# Minibinder mutations against a Pseudomonadota PRC-barrel protein

An arginine on a β-strand marks the binding site of the target, a PRC-barrel domain-containing protein from Pseudomonadota. All structures and outcomes here are model predictions rather than measurements, and real binding may differ.

Target sequence: MVMASFASVAPANAESLQHSVFMRGQIVDMRDDIATVCIGSADGARIGQVLDVARVVPVTIPAKSGPAFRRKDVGHVRIDSIVDTHFARATVIGGEAKVHDIVELRRE

Starting binder, 76 residues: QSELERLLEEAKKIPGGIEIFANWDPKKDTTQLSFEGEIDGVLYMFTKTFKSKEDFLNNEEKQVELLRKFLKLVQQ

The two are predicted to dock like this:
Amino acid sequence: MVMASFASVAPANAESLQHSVFMRGQIVDMRDDIATVCIGSADGARIGQVLDVARVVPVTIPAKSGPAFRRKDVGHVRIDSIVDTHFARATVIGGEAKVHDIVELRRE
Amino acid sequence: QSELERLLEEAKKIPGGIEIFANWDPKKDTTQLSFEGEIDGVLYMFTKTFKSKEDFLNNEEKQVELLRKFLKLVQQ
Repeated sequence: MVMASFASVAPANAESLQHSVFMRGQIVDMRDDIATVCIGSADGARIGQVLDVARVVPVTIPAKSGPAFRRKDVGHVRIDSIVDTHFARATVIGGEAKVHDIVELRRE
Repeated sequence: QSELERLLEEAKKIPGGIEIFANWDPKKDTTQLSFEGEIDGVLYMFTKTFKSKEDFLNNEEKQVELLRKFLKLVQQ
């Protein structure tokens, strides 16, 4: 049978959230402009990838109960090396980055 | 058609939509899912921990349950 499996460009049964889940890690250490991030080879980290650095801060909203937050895009890092399955090392290439900031592997 | 499809269509009405992020914790070998949506500059989020990202992605009933809970949260 010559029916090519590459023709699965529109899988009707793939209505799961598979296309909507992106990998995220935390900066666990900073040395100068080099960050250690908790995104490793098991998470899809690859040398040369650029990750957005985000900081989530609390805000006060008078009319609502419960905690509220705001996301701030504070910088960008580029992966320079894969440390292991759990971690990578990345250089700040724009803005700023601090320990506990979030890095996200978006598909762009 | 499906309940998941219906919930996803409702989620798209949120400006910016719903984003789901996965944080791998290699020390615990678990994955934290963070459901996030932004309305009027406010980030609504909640997290749930799963054995793995695949554990969540292979469980449509849990996906439906959590999407319903998240949509109720952002509508309060």

At the start, binder I20 and A22 on strand 1 form backbone hydrogen bonds with target F22 and R24, and binder E36 makes a salt bridge to R24. Binder strand 3 pairs with target F69, while the binder's helices gather around target L17. Each trial mutates the baseline, the best design up to that point.

## Trial 1: W24Y+K53I

Binder W24 on strand 1 grazes target R24, C38, D43 and H86, and K53 on helix 2 lies against target V21 and M23. The variant ranks higher and becomes the baseline. The binder repositions, with Y24 against target C38 and H86 and I53 against target R107, while strand 3 loses its pairing with target F69. The smaller ring may fit better, or removing a lysine near R107 may ease repulsion.

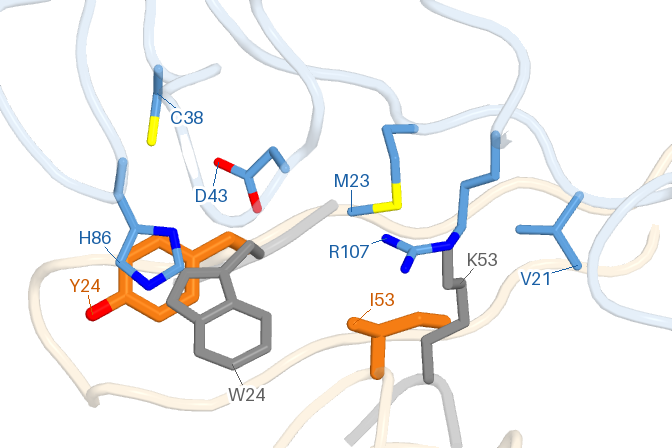
W24Y+K53I near target V21, M23, C38, H86 and R107, with old side chains gray, new ones orange and target residues blue. Throughout, dashed lines are the polar contacts of just the one model drawn; the discussion ignores those that don't recur across predictions.

## Trial 2: V42I+N59D

Neither binder V42 on strand 3 nor N59 in a loop has a lasting target contact. Predicted binding is weaker. The binder moves, but neither new side chain engages the target, so the contacts leave the decline unexplained.

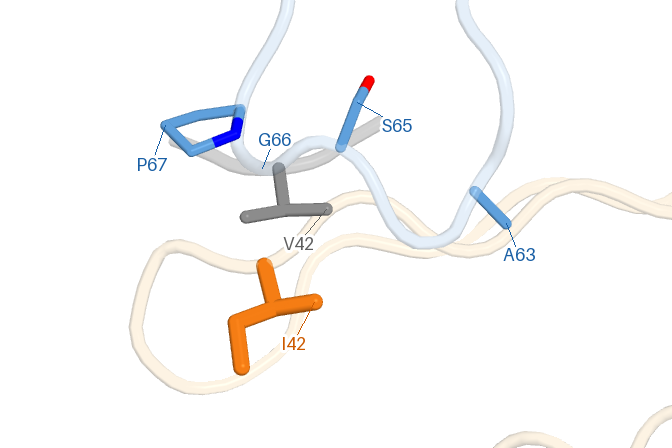
V42I near target A63, S65, G66 and P67.

## Trial 3: K27I+S34D+V42I

Binder K27, in a loop, and V42 make no consistent target contact, and S34 on strand 2 only brushes target R24. This combination ranks lower. D34 gains a salt bridge to R24, I42 skims target I61 and P62, and I27 stays clear. The bridge looks favorable, so the cost may lie elsewhere, perhaps in making the loop more hydrophobic.

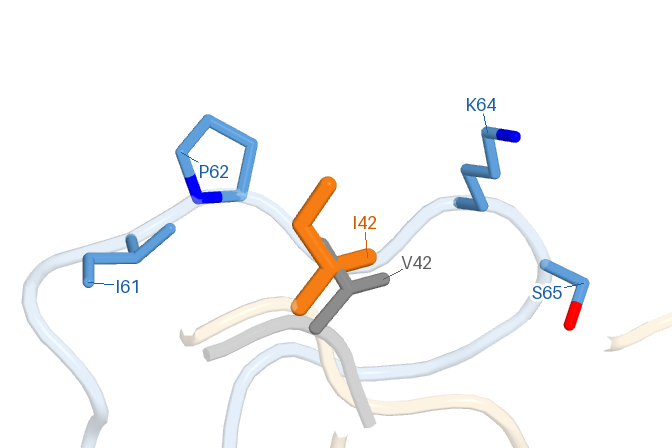
V42I near target I61, P62, K64 and S65.

## Trial 4: L8R+Y24Q

Binder L8 on helix 1 touches target E15, and Y24 rests against target C38 and H86. Predicted binding weakens. In a changed orientation, R8 meets target L17 and hydrogen-bonds to the backbone of target S16, while Q24 touches target M23 and hydrogen-bonds to target D43. Strand 3 pairs with target F69 again, but binder P26 trades target C38 and F87 for H86. The new polar bonds may not repay the loss of the ring.

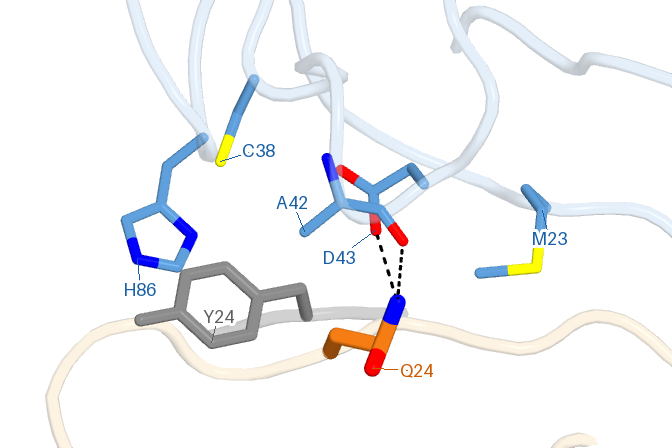
Y24Q near target M23, C38, D43 and H86.

## Trial 5: S2E+Y24V+Q63I

Binder S2 has no regular partner, Y24 contacts target C38 and H86, and Q63 on helix 3 meets target L17. The variant ranks far lower, with no reliable placement on the target. Valine may be too short to replace the tyrosine, although the other mutations could also be responsible.

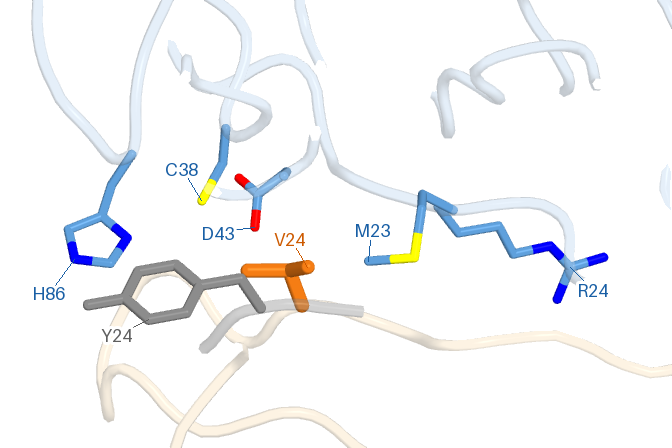
Y24V near target M23, R24, C38 and H86.

## Trial 6: F21T+I53T+L57V

Binder F21 on strand 1 lies across target F22, R24 and E104. On helix 2, I53 touches target R107, and L57 touches target Q18 and R107. Predicted binding is much weaker, and the binding mode becomes uncertain. Each replacement offers less nonpolar surface, which plausibly loosens the interface.

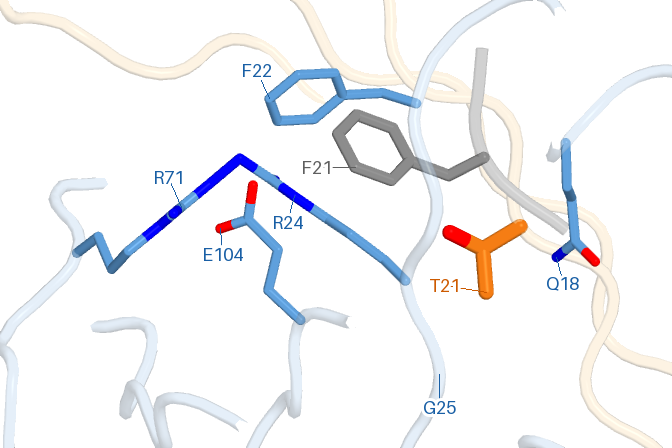
F21T near target F22, R24 and E104.

## Trial 7: E36I+E54S

Binder E36 on strand 2 forms the salt bridge to target R24, and E54 on helix 2 lightly touches target A42 and R107. The design ranks much lower and cannot be placed with confidence. Both mutations remove an acid near a target arginine, and the lost bridge is the likelier cost.

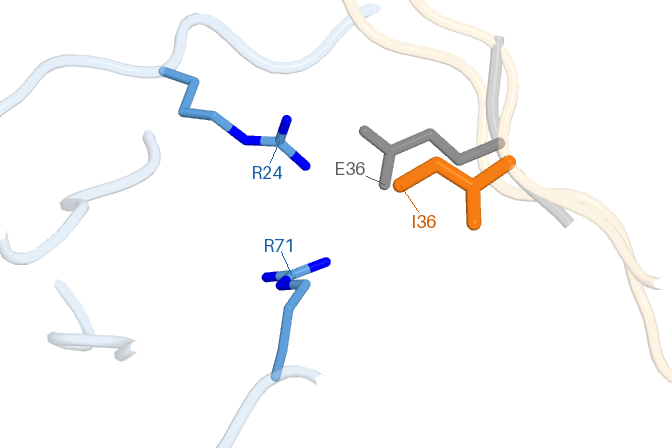
E36I near target R24 and R71, with the variant overlaid on the earlier design's pose.

## Trial 8: S34D+V42I+F46A

Binder S34 brushes target R24, while V42 and F46 on strand 3 have no persistent partners on the target. Predicted binding is stronger, and all three mutations enter the baseline. The binder resettles: D34 bridges to R24, I42 meets target I61, A68 and R70, and binder L43 regains its backbone bond to target F69.

A46 stays out of contact. Because S34D+V42I ranks lower with K27I in trial 3, context matters. Shrinking F46 may let strand 3 settle, or K27I may have masked a benefit.

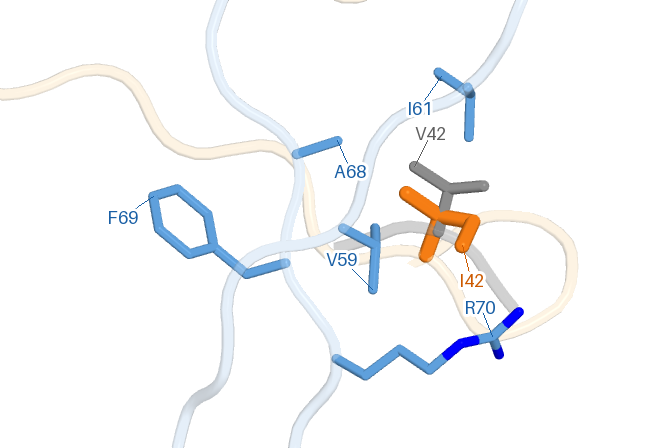
V42I near target I61, A68, F69 and R70, with the old binder overlaid on the new pose.

## Trial 9: E5L+E9T+Y44D

On helix 1, binder E5 touches target N13 and E9 has no stable partner; Y44 on strand 3 grazes target K64. The ranking falls sharply, and no dependable complex emerges. Aspartate might pair with K64, but it is a poor strand former, and threonine suits helices poorly, so the binder's fold may suffer.

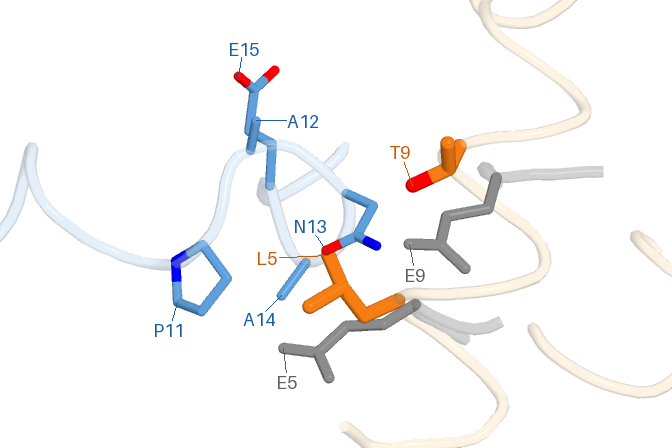
E5L+E9T near target N13, A14 and E15, with the variant overlaid on the earlier design's pose.

## Trial 10: F21S+M45L+I53M

Binder F21 covers target F22, R24 and E104, M45 on strand 3 meets target F69, and I53 meets target R107. Predicted binding drops steeply, leaving the binder's position unresolved. Serine gives up the whole ring, making F21S the main suspect, though positions 21 and 53 change together here as in trial 6.

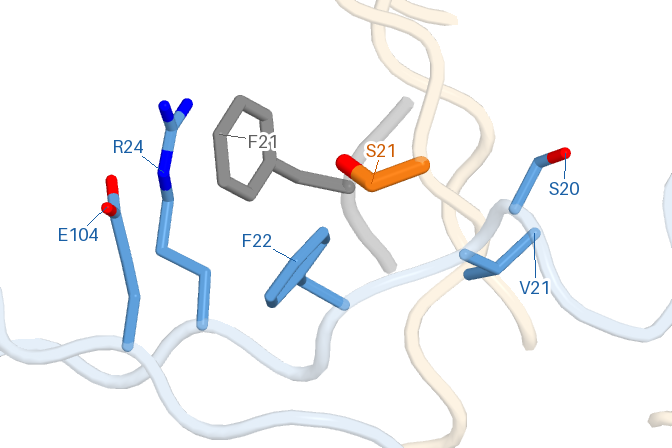
F21S near target F22, R24 and E104, with the variant overlaid on the earlier design's pose.

## Trial 11: D29G+F70L

Binder D29 on strand 2 and F70 on helix 3 both lack steady partners on the target. The variant ranks higher, so both mutations are kept. G29 and L70 also stay out of contact, but binder Y44 now lies against target K64 and A68. The benefit is probably indirect, through small adjustments within the binder.

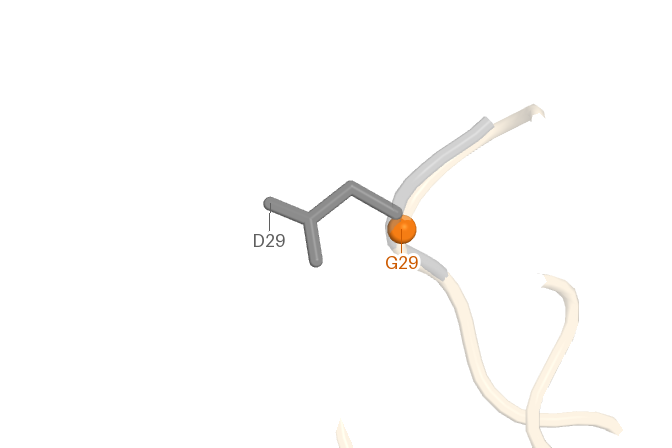
D29G, with no target residue close enough to be drawn.

## Trial 12: I20W+I42V+L73W

Binder I20 sits against target L17 and V21 and pairs with the backbone of target F22. I42 contacts target V59, I61 and R70, and L73 on helix 3 skims the target's K64–G66 loop. Predicted binding is far weaker, with no trustworthy arrangement of the chains. Tryptophan may be too bulky for the paired strand edge, and valine shortens the reach at 42.

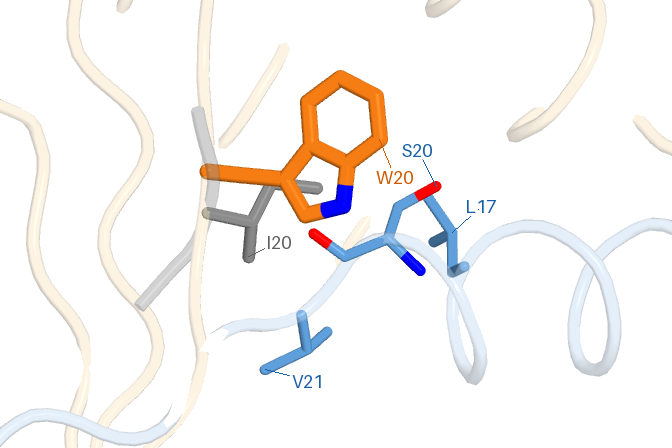
I20W near target L17, S20 and V21, with the variant overlaid on the earlier design's pose.

## Trial 13: D34N+Q76L

Binder D34 forms a salt bridge with target R24, and the terminal Q76 grazes target K64. This design ranks far lower. N34 only brushes R24 and L76 still grazes K64, while binder I53 gains contact with target V21 and binder L73 a backbone bond to K64. Asparagine keeps aspartate's size without its charge, suggesting that the charge matters.

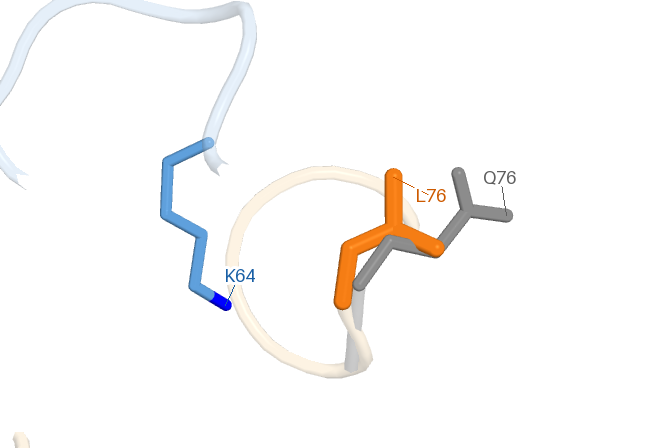
Q76L near target K64.

## Trial 14: Y24W+V74A

Binder Y24 rests on target H86, and the backbone of V74 on helix 3 hydrogen-bonds to target K64. A large drop in predicted binding follows. W24 reaches target C38 and H86, but A74 loses the K64 bond. Binder L43 gains target R70, while binder P26, I42 and Y44 lose target F87, V59 and A68, respectively. The larger ring may displace the binder, or alanine may loosen the helix end.

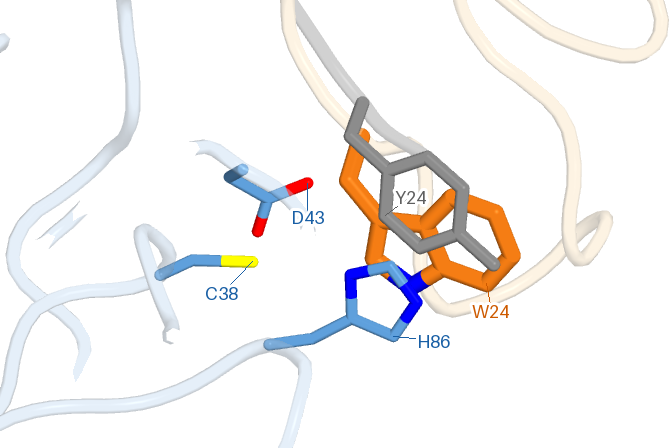
Y24W near target C38, D43 and H86.

## Trial 15: F21H+E36D+L73Q

Binder F21 spans target F22, R24 and E104, E36 bridges to R24, and L73 skims the target's K64 loop. The variant ranks much lower. H21 keeps F22 and R24 but loses E104, D36 only grazes R24, and Q73 makes no lasting contact. Binder strand 1 gains contacts with target S20 and F22 as strand 3 loses several. Aspartate appears too short at 36, and histidine may replace phenylalanine only partly.

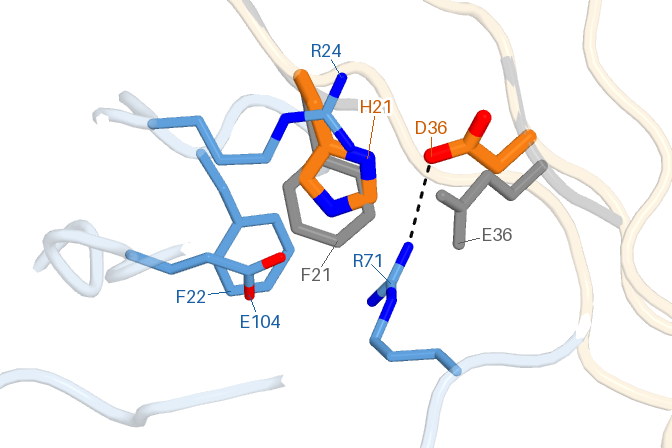
F21H+E36D near target F22, R24, R71 and E104.

## Trial 16: D34E+V74A

Binder D34 bridges to target R24, and the V74 backbone bonds to target K64. Predicted binding is much weaker. E34 keeps the bridge, but A74 merely brushes K64, and target A68 contacts binder I42 instead of Y44. V74A also loses the K64 bond in trial 14, making it a shared suspect, although the longer acid may contribute.

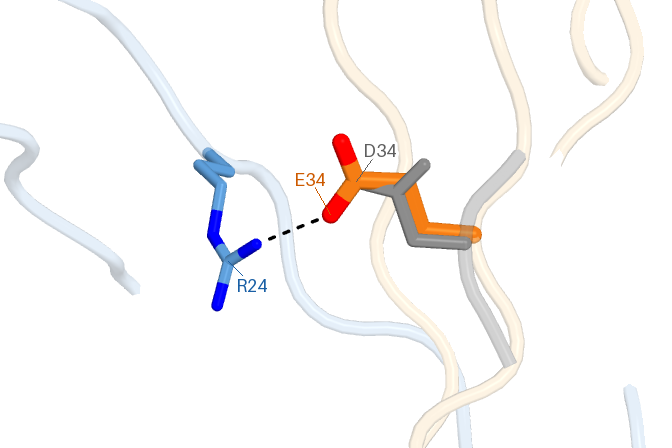
D34E near target R24.

## What the target wants

The best design comes from trial 11 and carries W24Y+D29G+S34D+V42I+F46A+K53I+F70L. It ranks far higher than the start, with a confidently predicted interface.

Final binder: QSELERLLEEAKKIPGGIEIFANYDPKKGTTQLDFEGEIDGILYMATKTFKSIEDFLNNEEKQVELLRKLLKLVQQ

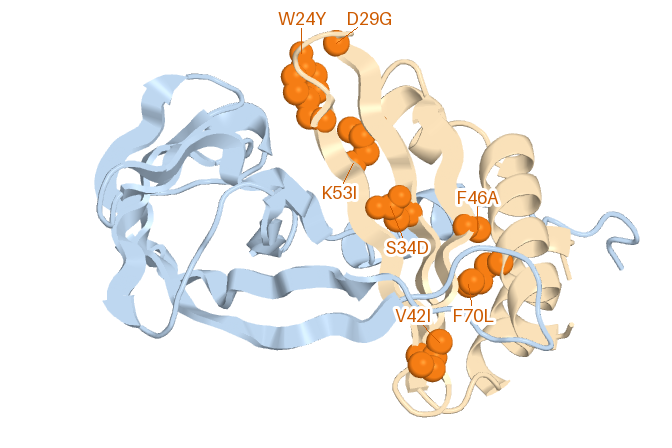
The final complex, with the target pale blue, the binder pale orange and side chains that differ from the start as orange spheres.

Since no mutation is tested alone, preferences at individual positions are inferences. The predictions favor a binder that pairs with the target's backbone, through I20 and A22 at target F22 and R24, and through L43 at target F69. Around target R24 they favor a phenylalanine at binder 21, a short acid at 34 and a longer acid at 36.

They also favor a tyrosine at binder 24 against target H86, with binder P26 beside target C38 and F87. Medium-sized nonpolar side chains suit binder 20 and 57 near target L17, 42 near target I61, and 45 near target F69. Binder I53 meets target R107, while binder Y44 and the V74 backbone hold target K64.

The predictions argue against neutralizing either acid, shortening E36, replacing the rings at 21, 24 or 44, placing tryptophan at 20, or trimming V74. A new salt bridge or hydrogen bond does not by itself ensure stronger predicted binding, and positions that never touch the target can still matter.